Biochemist: Which surface does this antibody Fv cover on cellulose synthase from Rhodoferax koreense?

The target sequence, possibly a single domain, is: MQSLIQIFKLDEVKKGIAKKTGNPYEIHTAQAALIDENGQIDTVGVLDIPPALREKVQPGLYAGSFAMKTNFQSGRIESVLTGLVPHVVRAAPPAPSTPAAKA

The starting antibody is: VH: QVQLQESGPGLVKPSETLSLTCAVSGHSFGSGDYWGWIRQPPGRGLEWIGSILLSGSTYTNPSLKSRATISVDTSKNQFSLKLNSVTAADTAVYYCARDHIYLLAFTYWGQGTLVTVSS VL: DIQLTQSPSFLSASVGDRVTIICRASQGTDNAPAWYQQKPGKAPKLLIYAASIRKSGVPSRFSGSGSGTEFTLTISSLQPEDFATYYCQQLDNNHLTFGQGTKVEIK

Modelled complex:
């Protein structure tokens, strides 16, 4: 399952120690939008960044891949990000200007 | 539903100007939209001619930049192509199509119009 | 400017076959391509954009993948209505470029 994703910014990494196990943990998220096939923002929200993607993610436009996984705590089926392929936002050309006098 | 329809003369004489208009219905021009012209000579592949934004800014295929002019008329919901100094090599089916700044892909196409350059 | 080369330019396959079409860019970009299907006498139809995202209404047997300089379109089980020419397309220096096309015939 795939969607066009605009990542606006990476949130501050949240770190802690799990009280039950004593193991360290990190939570990586980004502020993002899903973009529909007409180029319009469909939804805006917080995107969980899995460990495999953390080192290469930065603000930009991506083709994002999702897999359906069962959340073991809630029992709910949810979409989990599995991949990001960069996709360049097309720059608008500069507005037409009066040509500078050529020599 | 967005619909695009090309119109213009189907026969143009060598050295004259090919002139086409694309009428857009079911959608108003948006700031992120790129409105494009693509051509296809009979039995051959697709060639992008150029695209225009609502602002009037254009991108044009470098091989055609000296001869091609694309314009937009927002009051008529239309955009147009002029190609100067045509030769038989300009004989093709001409398509108009809608692209978007985030998609980099033509999501809607007109049906195409054949323009023949012949004496 | 980049050049897009499709492989193969022509193929013949049977209904039910898995078909793979490759699009290679002459130099690497961060752009992800689009894929189009065109039947004789008809306008091209967008299948895939951003390398892998299927347009709504496109059958799930069509998939796209790849990055960098090599991208693929796969038809997992070829159907009689898939007889067409397929084009990849990519952005290069604000210039859109199409591959030369791959004609698929069904035996």
């Amino acid at each position: 399952m795939q969607s066009l994703i605009q990542i606006f910014k990476l949130d501050e990494v949240k770190k802690g120690i799990a009280k039950k196990t004593g193991n360290p943990y990190e939570i990586h998220t980004a502020q993002a939008a899903l973009i529909d096939e007409n180029g319009q923002i469909d939804t805006v929200g917080v995107l969980d960044i899995p460990p495999a993607l953390r080192e290469k993610v930065q603000p930009g436009l991506y083709a994002g891949s999702f897999a359906m996984k069962t959340n073991f705590q809630s029992g709910r089926i949810e979409s989990v990000l599995t991949g990001l392929v960069p996709h360049v936002v097309r720059a608008a050309p500069p507005a037409p200007s009066t040509p500078a006098a050529k020599a | 539903q967005v619909q695009l329809q090309e119109s213009g003369p189907g026969l143009v004489k060598p050295s004259e100007t090919l002139s086409l208009t694309c009428a857009v219905s079911g959608h108003s021009f948006g700031s992120g939209d790129y409105w494009g012209w693509i051509r296809q000579p009979p039995g051959r592949g697709l060639e992008w001619i150029g695209s225009i934004l609502l602002s009037g800014s254009t991108y044009t295929n470098p091989s055609l930049k000296s001869r091609a002019t694309i314009s937009v008329d927002t009051s008529k919901n239309q955009f147009s192509l002029k190609l100067n100094s045509v030769t038989a090599a300009d004989t093709a089916v001409y398509y108009c199509a809608r692209d978007h700044i985030y998609l980099l892909a033509f999501t809607y196409w007109g049906q195409g119009t054949l323009v023949t350059v012949s004496s | 400017d980049i050049q897009l080369t499709q492989s193969p330019s022509f193929l013949s396959a049977s209904v039910g076959d898995r078909v793979t079409i490759i699009c290679r860019a002459s130099q690497g970009t961060d752009n992800a391509p689009a894929w189009y299907q065109q039947k004789p006498g008809k306008a091209p139809k967008l299948l895939i954009y951003a390398a892998s995202i299927r347009k709504s209404g496109v059958p799930s047997r069509f998939s796209g993948s790849g990055s960098g300089t090599e991208f693929t379109l796969t038809i997992s089980s070829l159907q009689p209505e898939d007889f067409a020419t397929y084009y990849c397309q990519q952005l290069d220096n604000n210039h859109l470029t199409f591959g030369q096309g791959t004609k698929v015939e069904i035996k």

Structural biologist: It covers the Glu37 to Gly39 loop, the stretch from His87 to Pro93, and strand residues including Leu4, Ile35 and Leu61. Every structure and outcome here is predicted, not measured. HC and LC mark the antibody's heavy and light chains, each numbered sequentially; unmarked residues are the target's.

Biochemist: What does HC T107N/LC L96I do?

Structural biologist: The modelled interface improves, making this mutant the incumbent, the design that further changes build on. In CDR-H3, HC Thr107 only grazes Glu37, whereas asparagine's amide hydrogen-bonds to the Glu37 backbone and to Asn38. LC position 96 brushes Arg90 either way, though this pairing cannot separate the two changes.

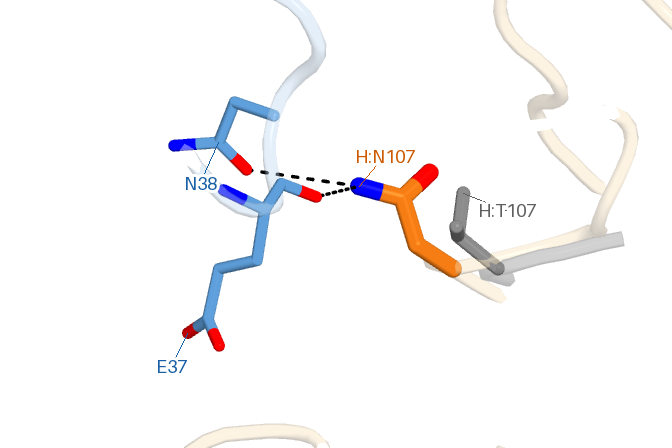
HC T107N beside Glu37 and Asn38, with the old side chain gray, the new one orange and target residues blue. Only one of the repeated predictions is pictured each time, with dashes for its possible hydrogen bonds; some don't hold up in repeat predictions, and the text doesn't count them.

Biochemist: And LC A50Y, in CDR-L2?

Structural biologist: The modelled interface deteriorates, so alanine stays. Tyrosine keeps the His87 contact, reaches Ala63 and hydrogen-bonds to the Pro86 and His87 backbones. Those gains leave the result unexplained.

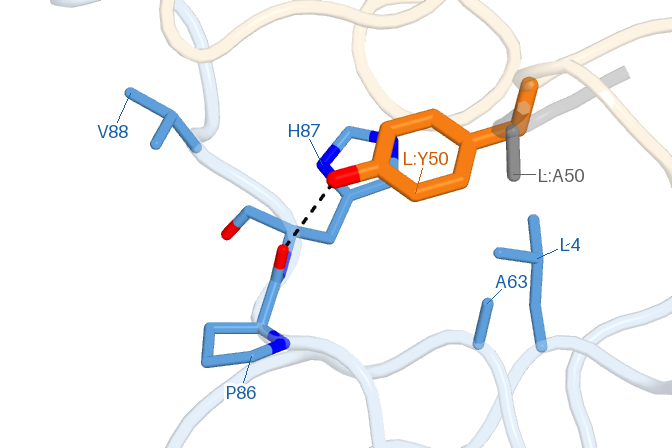
LC A50Y with Ala63, Pro86 and His87.

Biochemist: How about HC L104P, in CDR-H3?

Structural biologist: It improves the modelled interface and joins the incumbent. Proline touches His87 and Arg90 more lightly than leucine, but HC Ile101 and LC Asn94 gain hydrogen bonds to Arg90. Its ring may restrain the loop in a shape that suits those partners.

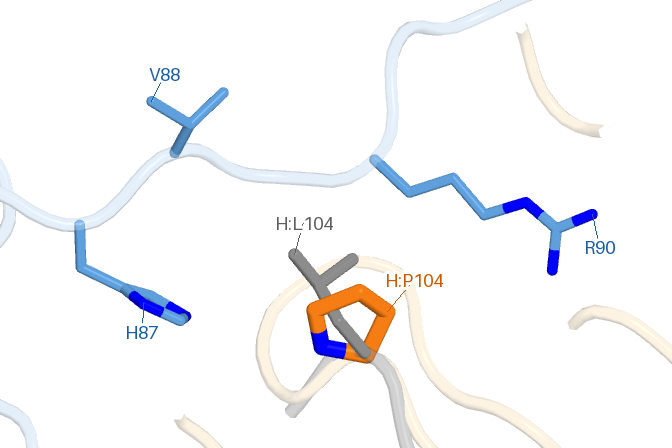
HC L104P with His87, Val88 and Arg90.

Biochemist: What comes of HC Y102N, in the same loop?

Structural biologist: The modelled interface deteriorates, and tyrosine remains. Asparagine hydrogen-bonds to the Gly39 backbone and meets Leu61, but gives up the ring's contacts with Ile35 and Val89. A small amide probably covers this hydrophobic patch poorly.

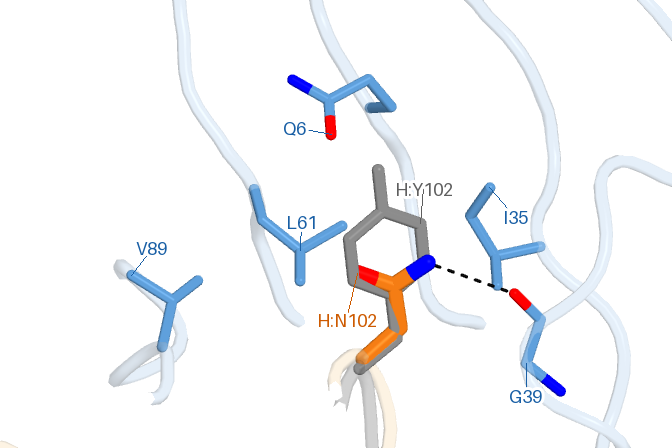
HC Y102N with Ile35, Gly39, Leu61 and Val89.

Biochemist: And nearby HC D99R?

Structural biologist: Here the modelled interface deteriorates sharply. HC Asp99, which stays, forms a salt bridge with Arg90, while the mutant cannot be placed reliably on the target. Repulsion between two arginines is a plausible cause.

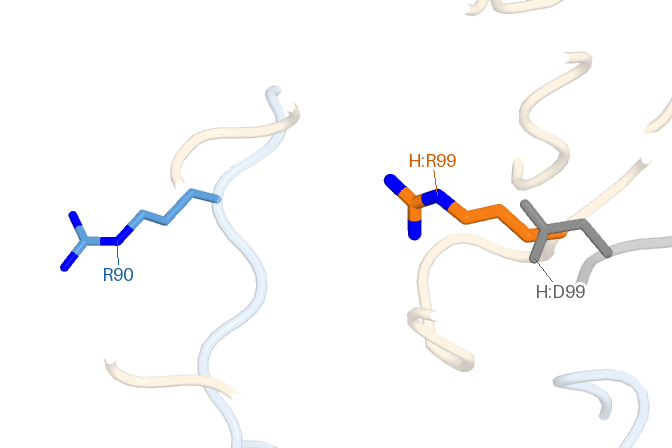
HC D99R with Arg90.

Biochemist: What about HC Y59D, in CDR-H2?

Structural biologist: The modelled interface holds level, so the incumbent stands. Tyrosine's contact with Pro93 gives way to a salt bridge with Arg90, apparently an even trade.

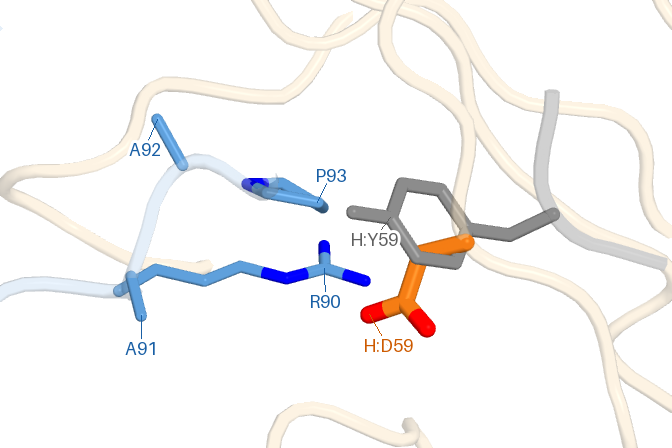
HC Y59D with Arg90 through Pro93.

Biochemist: How does HC I101Q/P104L fare?

Structural biologist: The modelled interface deteriorates, and neither change is kept. HC Gln101 preserves the backbone hydrogen bond to Arg90 but lacks isoleucine's packing there, while HC Leu104 again leans on His87 and Arg90. Losing proline is a likely cost, given its earlier benefit.

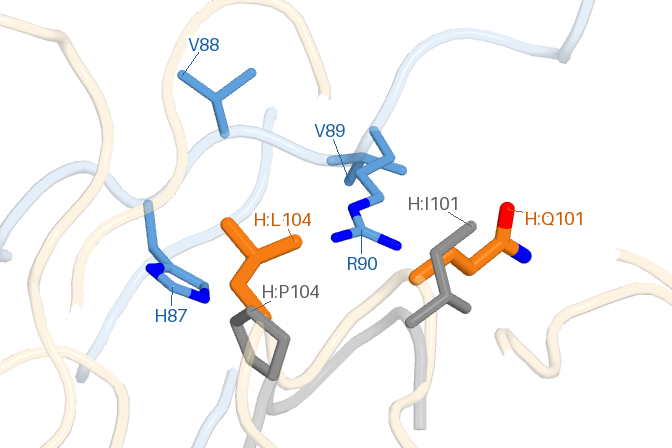
HC I101Q/P104L with His87 through Arg90.

Biochemist: And HC Y34F/P104L?

Structural biologist: This mutant's modelled interface deteriorates greatly, so it is dropped. In CDR-H1, phenylalanine still lies against Arg90 but has no hydroxyl to bond with the Ala91 backbone. Leucine returns to His87 and Arg90, and HC Ile101 and LC Asn94 lose backbone hydrogen bonds to Arg90. Either change could contribute.

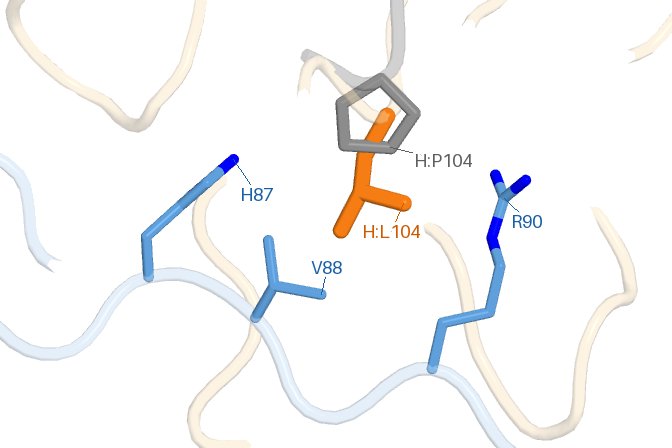
HC P104L with His87, Val88 and Arg90.

Biochemist: What happens with the reversion HC N107T?

Structural biologist: The modelled interface deteriorates. Threonine loses the hydrogen bonds to Glu37 and Asn38, probably for lack of reach. This isolates a benefit of HC Asn107, which stays.

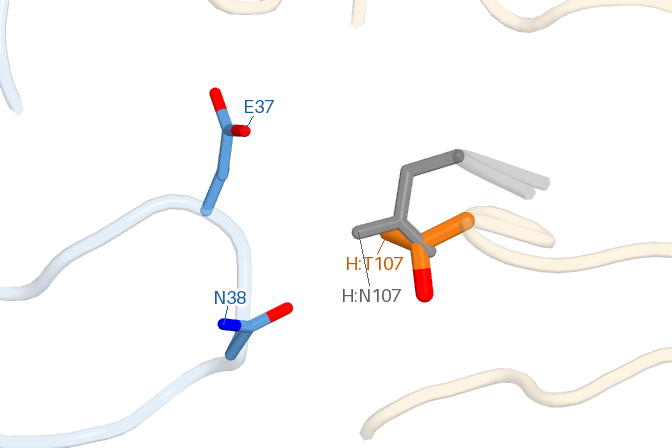
HC N107T with Glu37 and Asn38.

Biochemist: What of HC S57G/Y59I/I101Q?

Structural biologist: Together they improve the modelled interface and give a new incumbent. HC Gly57 skims Pro93 through Pro96, where serine brushes only Pro93, and HC Ile59 keeps a nonpolar contact with Pro93. HC Gln101 shifts its packing from Arg90 to Val89, while HC Tyr34 gains hydrogen bonds to the target backbone. No single change can take the credit.

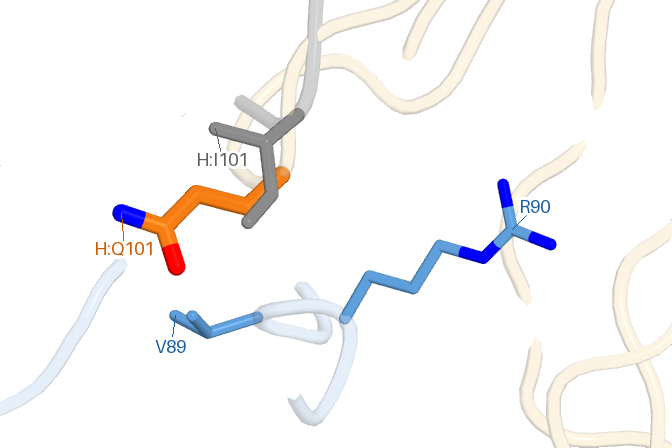
HC I101Q with Val89 and Arg90.

Biochemist: And HC Y34F on its own?

Structural biologist: The modelled interface improves, so phenylalanine is carried forward. Hydrogen bonds to the backbone of Arg90 through Ala92 vanish, but the ring stays against Arg90 and Pro93, and HC Gln101 now also lies along Arg90. Perhaps the hydroxyl's bonds do not repay the cost of shedding water. The earlier mutant with this change had HC Leu104 and different neighbours, so context seems to matter.

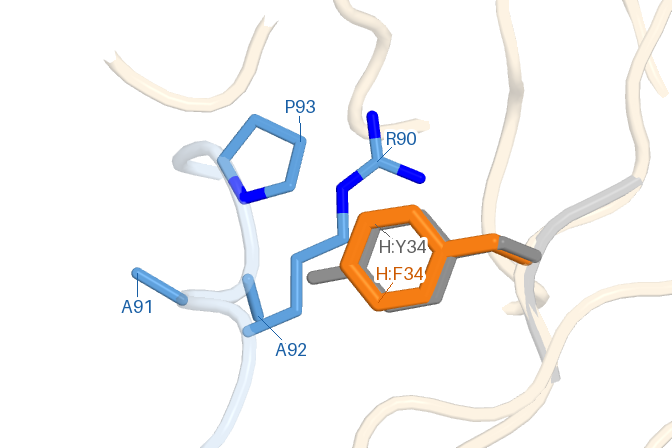
HC Y34F with Arg90 through Pro93.

Biochemist: What does HC L103R do in CDR-H3?

Structural biologist: The modelled interface deteriorates badly, and leucine is retained. Arginine still meets Glu37, bonds to its backbone and reaches Leu4, but forms no salt bridge. HC positions 102 and 103 both lose their backbone hydrogen bonds to His87, suggesting that the long, charged side chain displaces the loop.

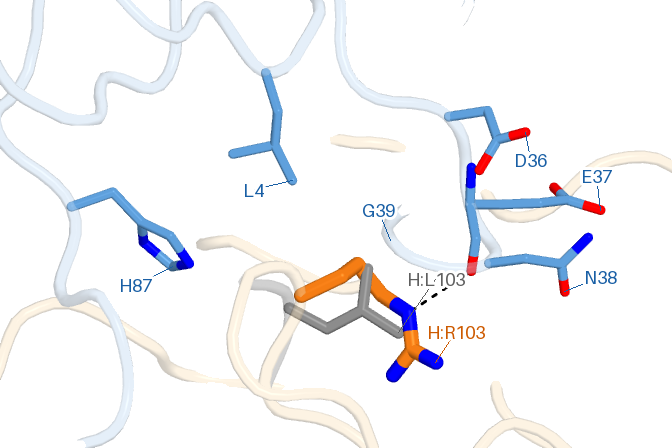
HC L103R with Leu4, Glu37 and His87.

Biochemist: And HC G56Y, in CDR-H2?

Structural biologist: The modelled interface deteriorates steeply. Glycine, which stays, merely grazes Pro96; tyrosine settles against Ala92 and Pro93, while LC Lys55 loses its salt bridge to Glu37. The added bulk may shift the whole pose.

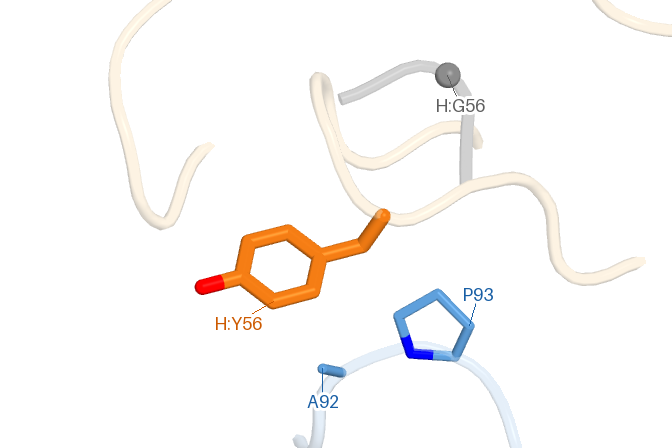
HC G56Y with Ala92 and Pro93, the old binder overlaid on the new pose.

Biochemist: How about HC L53I, in that loop too?

Structural biologist: The modelled interface is essentially unchanged, so leucine remains. Both isomers offer Ala92 and Pro93 a similar hydrophobic surface.

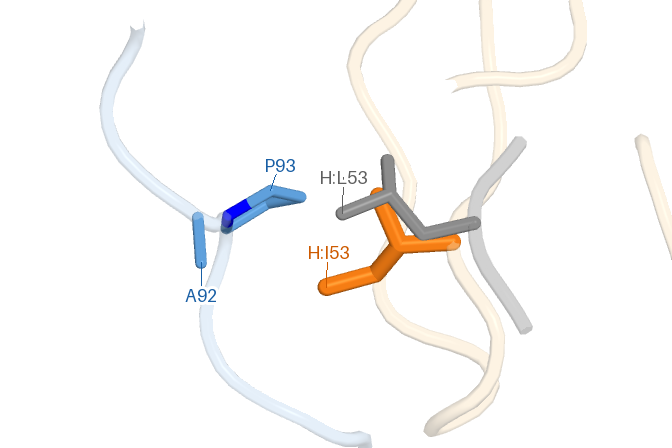
HC L53I with Ala92 and Pro93.

Biochemist: What follows from HC P104Q?

Structural biologist: The modelled interface deteriorates, leaving proline in place. Glutamine adds contact with His87 and a hydrogen bond to the Val88 backbone, but HC His100 and HC Gln101 lose packing against Asn38 and Arg90 respectively. That fits proline shaping the loop.

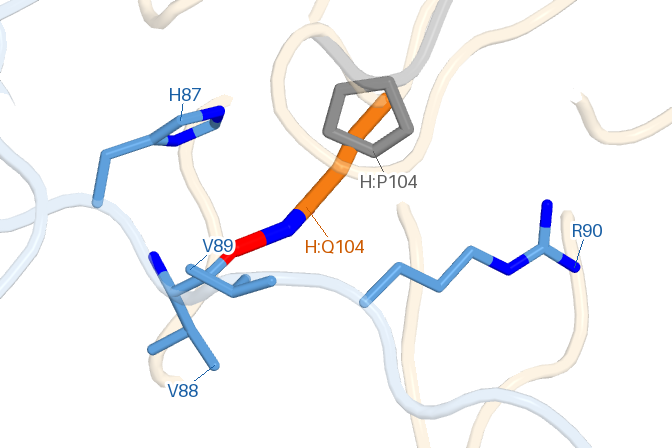
HC P104Q with His87 through Arg90.

Biochemist: And HC S31D/S55D/P104L?

Structural biologist: With these the modelled interface deteriorates, and none is kept. HC position 31 has no stable target contact either way, and HC Asp55 sits more firmly against Ala95 than serine. HC Leu104 adds His87 and Val88, with the same packing losses at its neighbours as glutamine, although the aspartates may also matter.

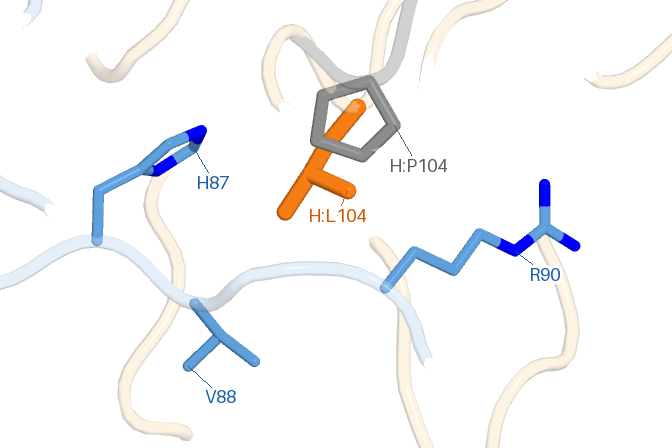
HC P104L with His87, Val88 and Arg90.

Biochemist: How does HC F34D/R98Q turn out?

Structural biologist: The modelled interface deteriorates severely, so the incumbent stands. HC Asp34 gains a salt bridge to Arg90 but forfeits the ring's packing against Arg90 and Pro93. HC Gln98 loses arginine's hold on Asn38 and its backbone. The new charge pair apparently cannot offset the combined losses.

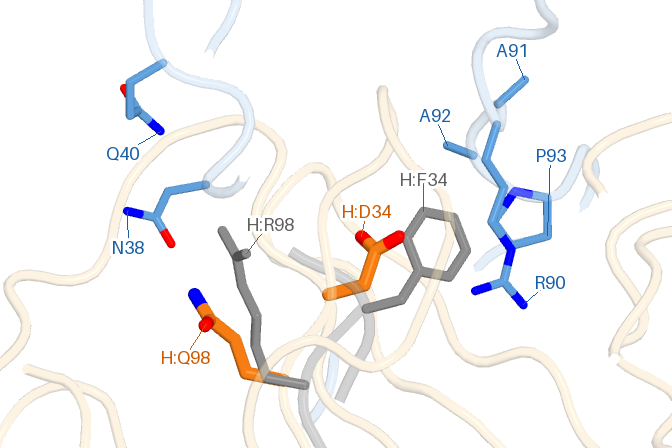
HC F34D/R98Q with Asn38, Arg90 and Pro93.

Biochemist: And HC Y102W/LC K55R/LC S56N?

Structural biologist: The modelled interface deteriorates, and the mutant is set aside. Tryptophan covers tyrosine's hydrophobic patch but misses Gly39. In CDR-L2, LC Arg55 preserves the Glu37 salt bridge, while LC Asn56 loses serine's side-chain hydrogen bond to it. These larger residues may fit less closely, but their effects cannot be separated.

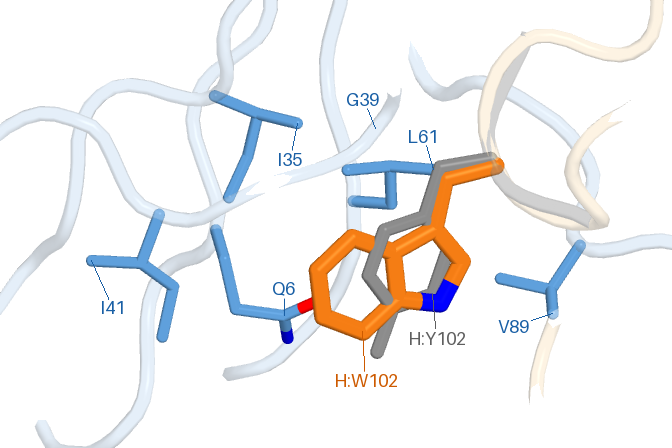
HC Y102W with Ile35, Gly39, Leu61 and Val89.

Biochemist: Which design comes out best overall?

Structural biologist: The incumbent carrying HC Y34F/S57G/Y59I/I101Q/L104P/T107N and LC L96I, whose modelled interface improves greatly on the starting one.

Its sequence is: VH: QVQLQESGPGLVKPSETLSLTCAVSGHSFGSGDFWGWIRQPPGRGLEWIGSILLSGGTITNPSLKSRATISVDTSKNQFSLKLNSVTAADTAVYYCARDHQYLPAFNYWGQGTLVTVSS VL: DIQLTQSPSFLSASVGDRVTIICRASQGTDNAPAWYQQKPGKAPKLLIYAASIRKSGVPSRFSGSGSGTEFTLTISSLQPEDFATYYCQQLDNNHITFGQGTKVEIK

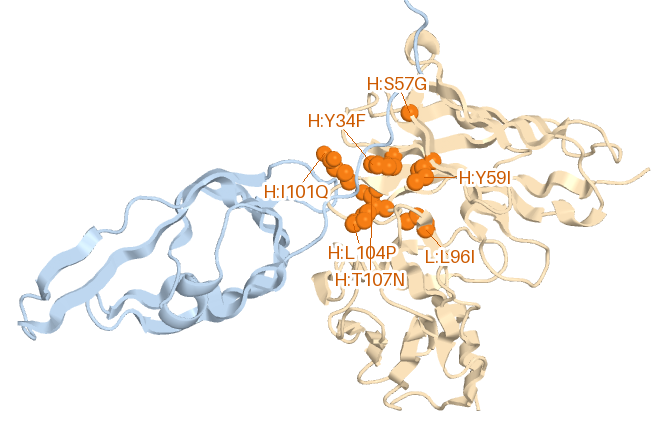
The whole final complex, with the target pale blue, the binder pale orange and side chains that differ from the start as orange spheres.

Biochemist: So what does this target want from a binder?

Structural biologist: The predictions favor surrounding Arg90 with an acid at HC 99, a phenyl ring at HC 34 and hydrogen bonds from the HC 101 backbone and LC Asn94. They favor tyrosine at HC 102 over Ile35, Leu61 and Val89, followed by leucine and then proline, which probably sets the loop's shape. Glu37 and Asn38 suit polar partners: HC Arg98, HC Asn107, LC Lys55 and LC Ser56. Pro93 accepts aliphatic side chains at HC 53 and HC 59, with some latitude.

They argue against arginine at HC 99 or HC 103, tyrosine at HC 56 or LC 50, a small amide at HC 102, and leucine or glutamine at HC 104. An extra hydrogen bond or salt bridge is no guarantee of better predicted binding, especially when existing contacts are lost along the way.